Biochemist: The target is an Rrf2 family transcriptional regulator from Listeria.

Target sequence: MRLTRSLEQAVCIITLLSTQDSSAPLASDVISERLQVSSSYLKKIMRKLVVKEIIRSVSGNNGGFSLAKSPKKISLLEIVEAVESDLSSYPDTGLIKTVFGDIRKNVASKGERKVTETFQKADAAWKEVLKNHTVADLLLETLGQEELPFKNWNESRPELNF

Starting minibinder: MSKKEIKKLEKKYEKAIKKMKKAIKKGKTDSKGFEKEIKKLRKELRKVKDRKAILDLNFLDQVTNLLLMEMKKRQ

Here is the predicted structure of the unmutated complex.
């Protein structure tokens, strides 16, 4: 299992969309500017989130992106599953059978299965934690008693020179 | 605003979204009546203090805006 920067970036994207006021979809160039990533790199992440129906693309001059469902319904697990390709922790390549199969084939197969099943249980426990934690939970826990930072992010661009 | 009033507001948004989706599917492009209804819903939304409810209601309001944009594109 290897979690990447794409996960951190996806969490930021969804947080921006969750706090975007209803005046307009959030423009892609605004998102790429705030994340400090290229437009081509951003498109890669956004497509993964669109395919999993976490966000939606809105076409046109005043288009951009918006949430496809409420922040209360977006789990951290589904964000991870959208942007990461392989979530299994144990890299089962059959090596146990290769190393030991000529001596005790049935024992080697049993050992390989036992190791794999043990890591699958750990993976399931890890996923269960993330499945039960939503974007709404994250926002409210982070803010404590502070007001939700709703704004039109399209109008709050950093004043950064080229 | 009470929990009962918040639930009522959520239902108003959901009903408005349903009506707008049906109108779009039928090829209707007149958005003016819907714009008035959504403006009233937004006034009620601004009175909500429950932060969890605000997140949910803001999402519903975003959906209404997307549907208005869709109707205006077809005019």

Structural biologist: All structures and outcomes here are predictions, untested by experiment.

Biochemist: What happens to binding when the binder carries Phe59Asn, Asp61Pro and Asn65Arg?

Structural biologist: All lie in helix 3. Phe59 rests against target residues Leu67 to Ser70, while Asp61 and Asn65 hydrogen-bond to the target's Ser22 loop. Binding probably deteriorates sharply. No reliable pose emerges, perhaps because proline disrupts the helix and asparagine cannot replace the ring.

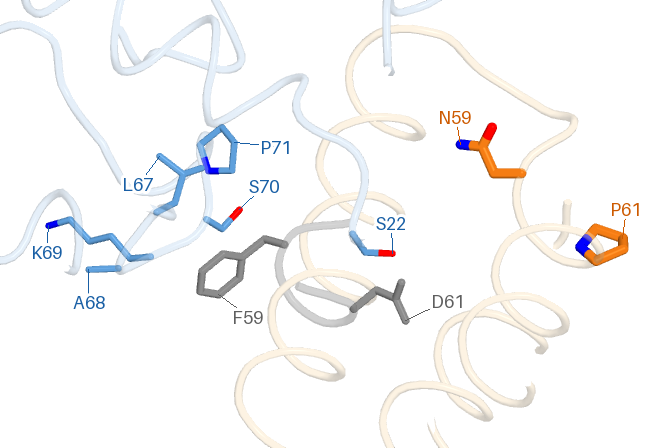
Phe59Asn and Asp61Pro overlaid on the earlier pose near target Ser22 and Leu67 to Pro71, with old side chains gray, new ones orange and target residues blue. Each close-up shows one of several predicted models, with close polar atoms joined by dashes; the text follows the consensus of the predictions, so the two can differ.

Biochemist: Would Leu55Arg, Asn58Arg and Lys73Ser compromise the binder's hold?

Structural biologist: Along helix 3, Leu55 nestles among target Ala136, Leu139, Leu140, Leu148 and Phe150, Asn58 bonds to target Gln20's backbone, and Lys73 to target Ser59. Yes, probably severely. The binder's placement becomes uncertain; a charge in that hydrophobic patch is a plausible cause.

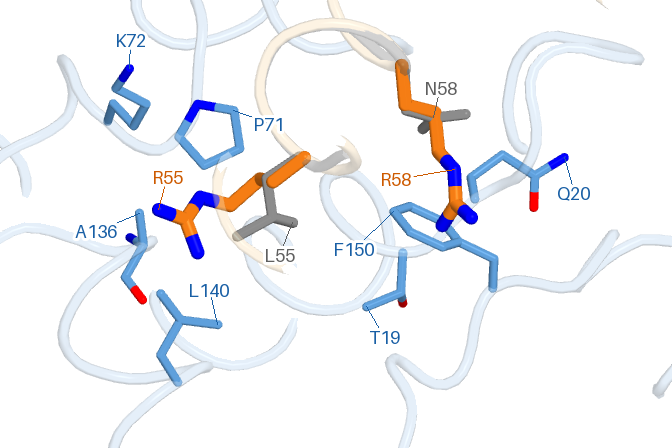
Leu55Arg and Asn58Arg overlaid on the earlier pose near target Gln20, Leu140 and Phe150.

Biochemist: How would you classify the effect of Asp56Tyr, Phe59Trp and Met69Ile?

Structural biologist: Asp56 meets target Ser70 and Lys72, beside Phe59's site, and Met69 touches target Pro25 and Asn62. Predicted binding decreases. There is no dependable pose to explain why, though two bulkier neighbors might crowd each other.

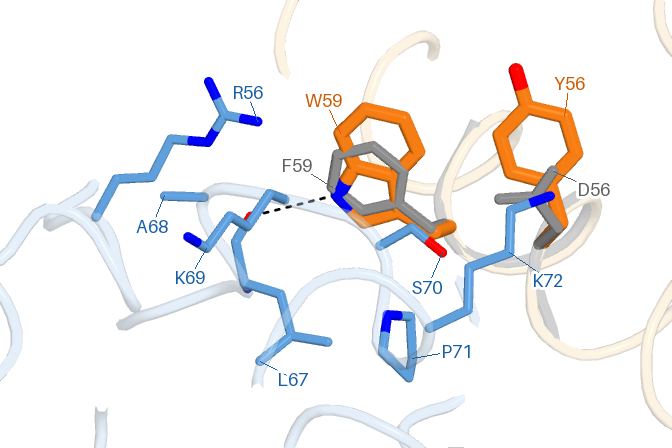
Phe59Trp and Asp56Tyr beside target Leu67 to Lys72.

Biochemist: What impact do Glu10Gln, Asp61Gly and Leu66Tyr have on binding strength?

Structural biologist: Glu10, in helix 1, has no lasting contact, Asp61 bonds to target Ser22, and Leu66 lies against target Arg56 and Val58. Computed strength increases greatly, making this the running best.

Gln10 stays uninvolved, Gly61 only grazes the serine, and Tyr66 keeps leucine's partners. Binder Arg42 reaches target Ser23, and Arg46 and Lys49 form salt bridges with target Asp21 and Glu147, although Asn65 loses its hydrogen bonds. Glycine may let the target loop settle closer, and tyrosine may cover more surface, but neither is tested alone.

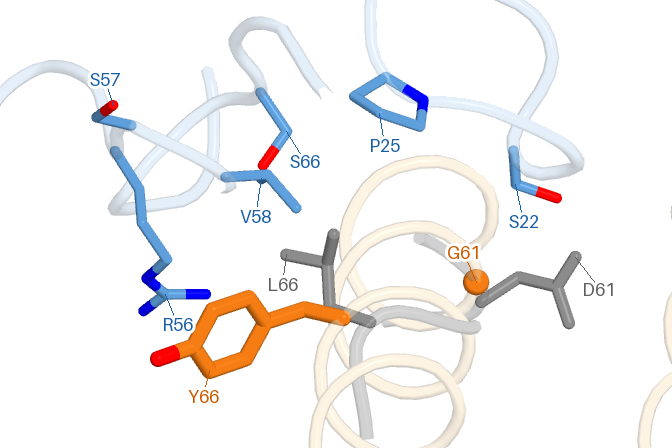
Leu66Tyr and Asp61Gly with target Ser22, Arg56 and Val58.

Biochemist: Is a variant with Arg51Trp, Phe59Trp and Tyr66Trp worse than that running best?

Structural biologist: Arg51, early in helix 3, bonds to the backbone of target Leu140 and Gly144; Phe59 and Tyr66 supply packing. Yes, it is predicted to be far worse. Trp51 trades those bonds for hydrophobic contacts, Trp59 loses target Ala68, and Trp66 keeps the same neighbors. Leu55 also loses target Leu148, suggesting that the larger rings disturb the fit.

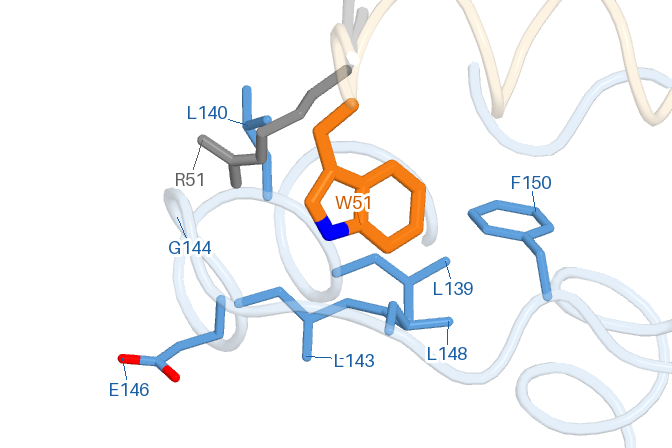
Arg51Trp among target Leu140, Leu143, Gly144 and Leu148.

Biochemist: What happens with Lys49Leu, Gln62Asn and Asn65His?

Structural biologist: Lys49, in a loop, pairs with target Glu147. Gln62 bonds to the backbone of target Leu17, Gln20 and Leu67, while Asn65 makes only glancing contact. Binding probably weakens greatly. His65 gains a bond to target Ser23, but Leu49 loses the salt bridge and Asn62 the backbone bonds, presumably because its amide falls short.

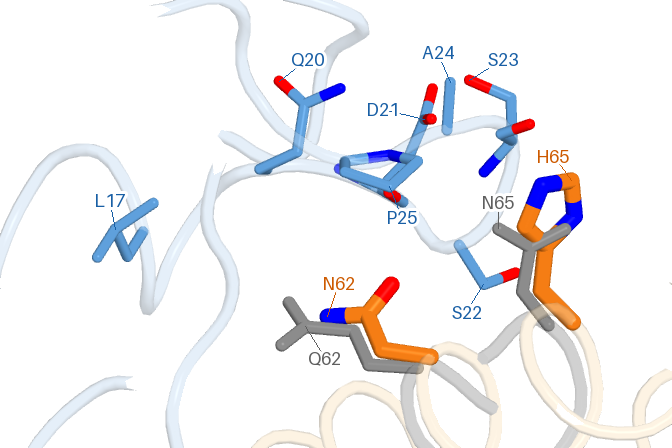
Gln62Asn and Asn65His near target Leu17, Gln20 and Ser23.

Biochemist: Would Leu45Lys, Arg46Tyr and Asp56Pro loosen the hold?

Structural biologist: In helix 2, Leu45 brushes target Ser22 and Arg46 pairs with target Asp21; Asp56 engages target Ser70 and Lys72. Yes, the hold probably loosens. Lys45 and Tyr46 both engage target Asp21, but Pro56 gives up a hydrogen bond and a salt bridge, which may outweigh that.

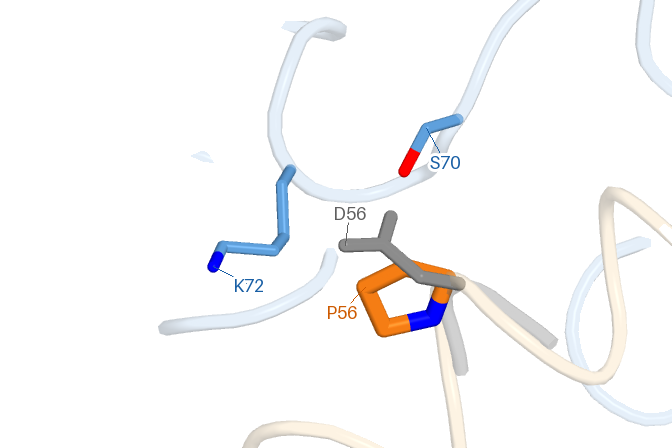
Asp56Pro beside target Ser70 and Lys72.

Biochemist: Is binding increased, decreased or unchanged by Arg46Lys, Arg51Tyr and Gln62Tyr?

Structural biologist: Arg46 pairs with target Asp21, while Arg51 and Gln62 grip the target's backbone. Modelled binding is greatly decreased. No trustworthy pose results; rigid tyrosines may be unable to reproduce those backbone bonds.

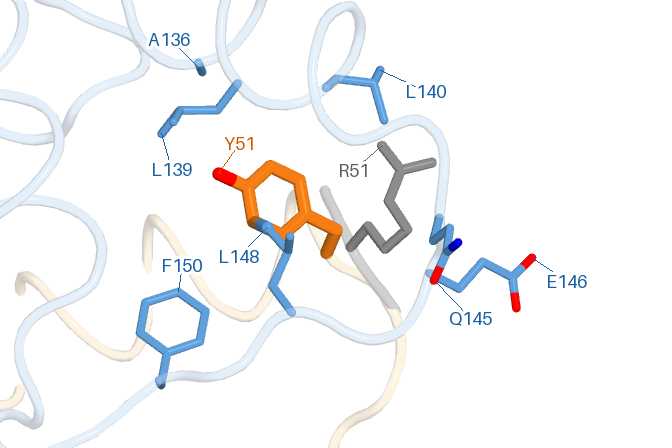
Arg51Tyr near target Leu140, Glu146 and Leu148.

Biochemist: How do Ile54Ala, Asp56Glu and Phe59Tyr affect binding strength?

Structural biologist: Ile54 touches target Phe150, Asp56 target Ser70 and Lys72, and Phe59 target Leu67 to Ser70. Predicted strength increases, and all three substitutions join the running best.

Ala54 and Glu56 keep those partners, though without the salt bridge. Tyr59 adds contact with target Pro71 and a hydrogen bond to target Ala68's backbone, and Arg51 gains target Leu148. Adding a hydroxyl while preserving the ring may explain the gain, although its contribution is not isolated.

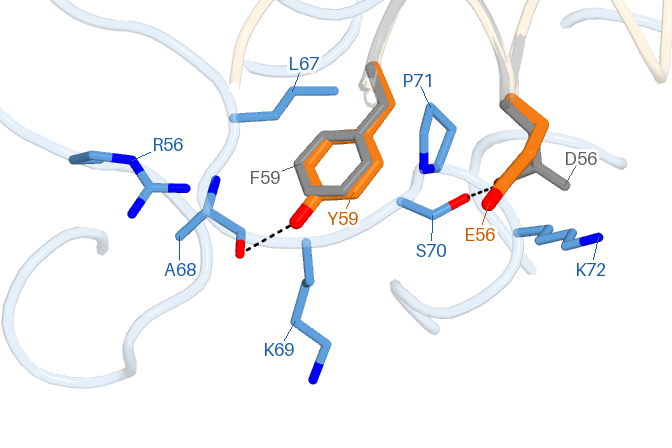
Phe59Tyr and Asp56Glu with target Ala68, Ser70, Pro71 and Lys72.

Biochemist: Is the Asp30Glu, Arg51Pro and Lys52Glu variant worse than the running best?

Structural biologist: Asp30 sits in a loop without steady contact, Arg51 bonds to the target's backbone, and Lys52 leans on target Leu140. No, predicted binding is comparable, so the running best stays. Glu30 remains uninvolved, and Pro51 and Glu52 preserve the packing. Arginine's bonds seem dispensable here, perhaps because proline suits the beginning of a helix.

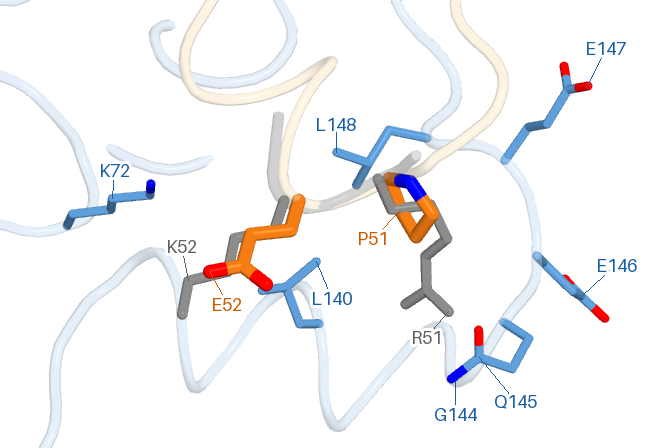
Arg51Pro and Lys52Glu near target Leu140, Gly144 and Leu148.

Biochemist: What happens when the binder carries Ala54Ile, Glu56Asp and Gly61Ala?

Structural biologist: Ala54 meets target Phe150, Glu56 target Ser70 and Lys72, and Gly61 skims target Ser22. Binding probably deteriorates markedly. Asp56 regains its salt bridge, but Asn58, Tyr59 and Gln62 lose contacts with target Ser22, Pro71 and Ser66, respectively. Since two substitutions restore previously tolerated residues, suspicion falls on Ala61, whose methyl may nudge the helix away.

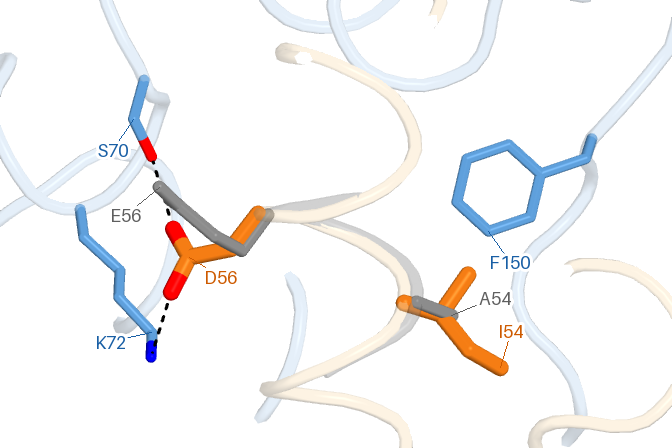
Glu56Asp and Ala54Ile with target Ser70, Lys72 and Phe150.

Biochemist: Would Leu55His, Glu56Trp and Val63Leu compromise the hold?

Structural biologist: Leu55 fills the hydrophobic patch, Glu56 bonds to target Ser70, and Val63 scarcely reaches target Arg56. Yes, probably badly. His55 retains only target Leu139 and Phe150, Trp56 loses the hydrogen bond, and Leu63 remains peripheral. Polar histidine seems poorly suited to that greasy surface.

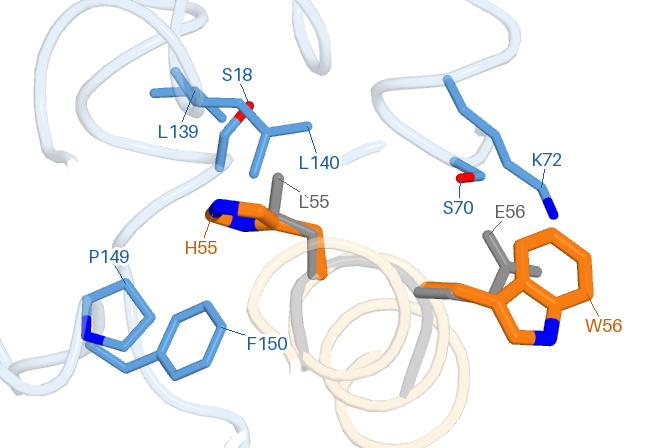
Leu55His and Glu56Trp near target Ser70, Lys72, Leu139 and Phe150.

Biochemist: How would you classify Glu56Pro, Asn65Asp and Met69Gln?

Structural biologist: Glu56 bonds to target Ser70, Asn65 skirts the target's Ser22 loop, and Met69 covers target Pro25 and Val58. Expected binding is strongly decreased. Pro56 loses the bond, Asp65 stays marginal, and Gln69 finds no stable partner; Gln62 also loses target Ser66 and Leu67. Removing methionine's nonpolar packing plausibly contributes.

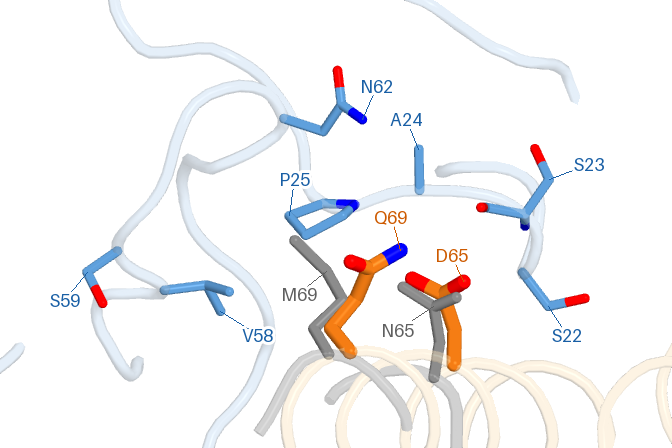
Asn65Asp and Met69Gln beside target Ser22, Pro25 and Val58.

Biochemist: What is the impact of Arg46Lys, Asn58Thr and Tyr66Leu?

Structural biologist: Arg46 pairs with target Asp21, Asn58 bonds to the backbone of target Ser18, Gln20 and Ser22, and Tyr66 covers target Arg56 and Val58. Computed binding strength falls steeply. Leu66 keeps its neighbors, but Lys46 disengages and Thr58 retains only contact with target Phe150. Threonine probably cannot span the loop as an amide does.

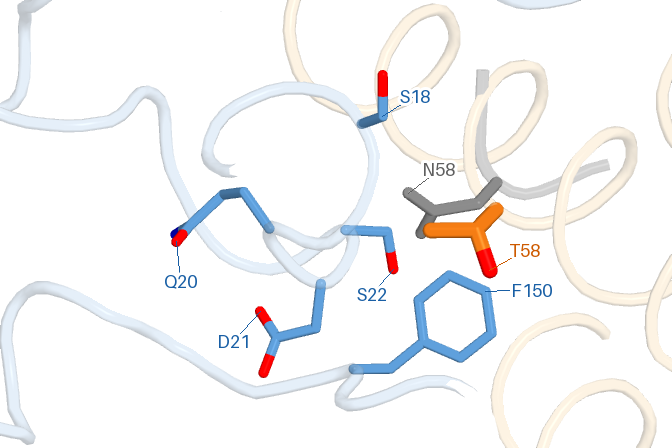
Asn58Thr among target Ser18, Gln20, Ser22 and Phe150.

Biochemist: Is the Arg46Lys, Lys49Arg and Tyr59Ala variant worse than the running best?

Structural biologist: Arg46 holds target Asp21, Lys49 now hardly reaches target Glu147, and Tyr59 spans target Leu67 to Pro71. Yes, predicted binding is much worse. Arg49 gains a salt bridge, but Lys46 loses one, and Ala59 touches only target Ser70. Losing the ring is probably costly.

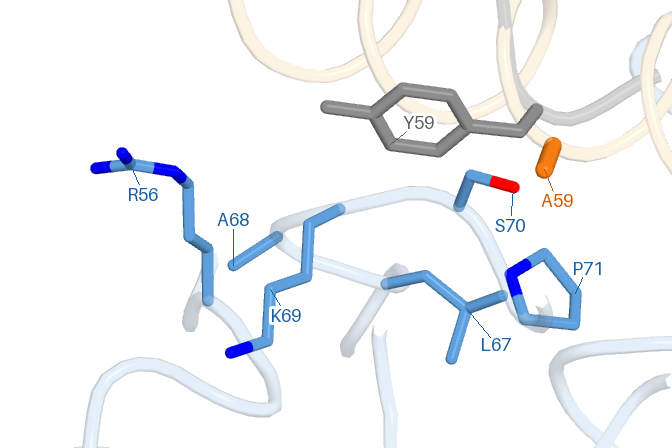
Tyr59Ala beside target Leu67 to Pro71.

Biochemist: What happens with Arg46Lys, Tyr59Val and Lys73Arg?

Structural biologist: Arg46 and Tyr59 start with those same contacts, and Lys73 bonds to target Ser59's side chain and backbone. Binding probably drops sharply. Lys46 disengages, Val59 reaches only target Ser70, and Arg73 loses both bonds. Valine seems too small to replace the ring, though any of these losses could matter.

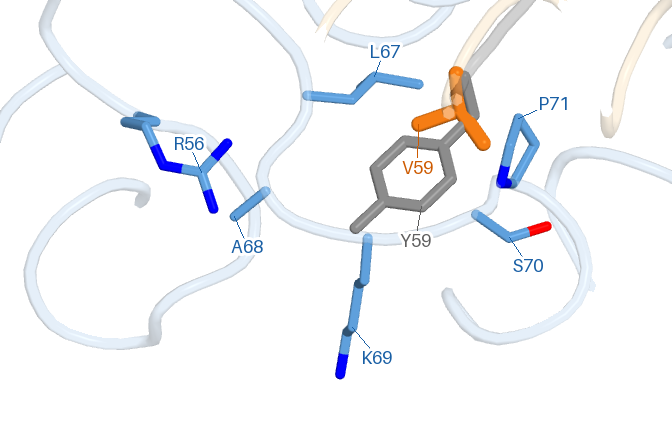
Tyr59Val beside target Leu67 to Pro71.

Biochemist: Would Ala54Pro, Asn58His and Tyr66Phe weaken the hold?

Structural biologist: Ala54 touches target Phe150, Asn58 grips the backbone around target Gln20, and Tyr66 rests on target Arg56 and Val58. Yes, probably by a wide margin. Phe66 keeps its partners, but Pro54 shifts to target Glu147 and His58 loses the backbone bonds. Helix 2 contacts also disappear, suggesting that the binder sits differently.

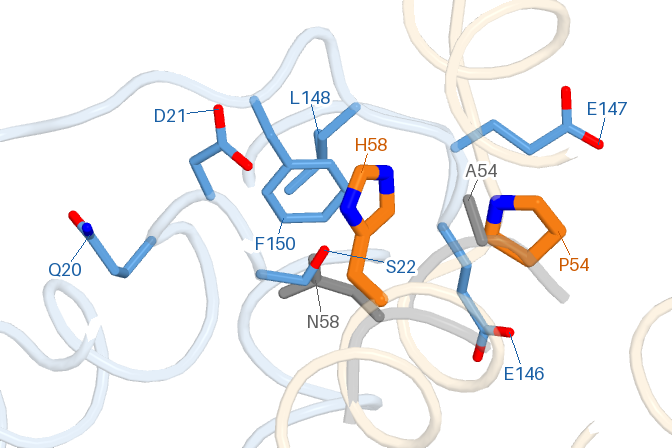
Asn58His and Ala54Pro near target Gln20, Ser22, Glu147 and Phe150.

Biochemist: Which design is best overall?

Structural biologist: The one carrying Glu10Gln, Ile54Ala, Asp56Glu, Phe59Tyr, Asp61Gly and Leu66Tyr. It is predicted to bind far better than the start, with a confidently modelled interface.

Final sequence: MSKKEIKKLQKKYEKAIKKMKKAIKKGKTDSKGFEKEIKKLRKELRKVKDRKAALELNYLGQVTNYLLMEMKKRQ

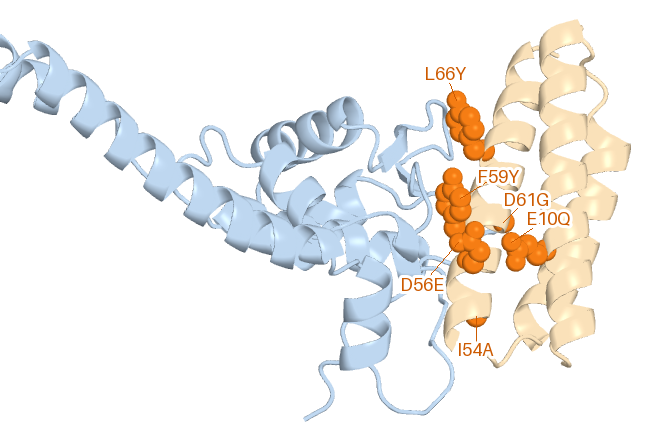
The final complex, with the target pale blue, the binder pale orange and side chains differing from the start as orange spheres.

Biochemist: What does this target want from a binder?

Structural biologist: The predictions favor an interface carried by helix 3, although grouped substitutions leave individual contributions uncertain. For packing, they favor Leu55 in the hydrophobic patch, Tyr59 along target Leu67 to Pro71, Tyr66 over target Arg56 and Val58, and Met69 against target Pro25.

Polar contacts appear to depend on reach: the amides of Asn58 and Gln62 for the target's backbone, an acidic residue at binder position 56 for target Ser70, Arg46 for target Asp21, and Lys73 for target Ser59. Glycine seems best at binder position 61, while position 51 can accept proline.

The predictions disfavor designs with polar residues at binder position 55, small residues or tryptophan at 59, reshaped side chains at 58 and 62, aromatic rings at 51, or proline at 54, 56 or 61.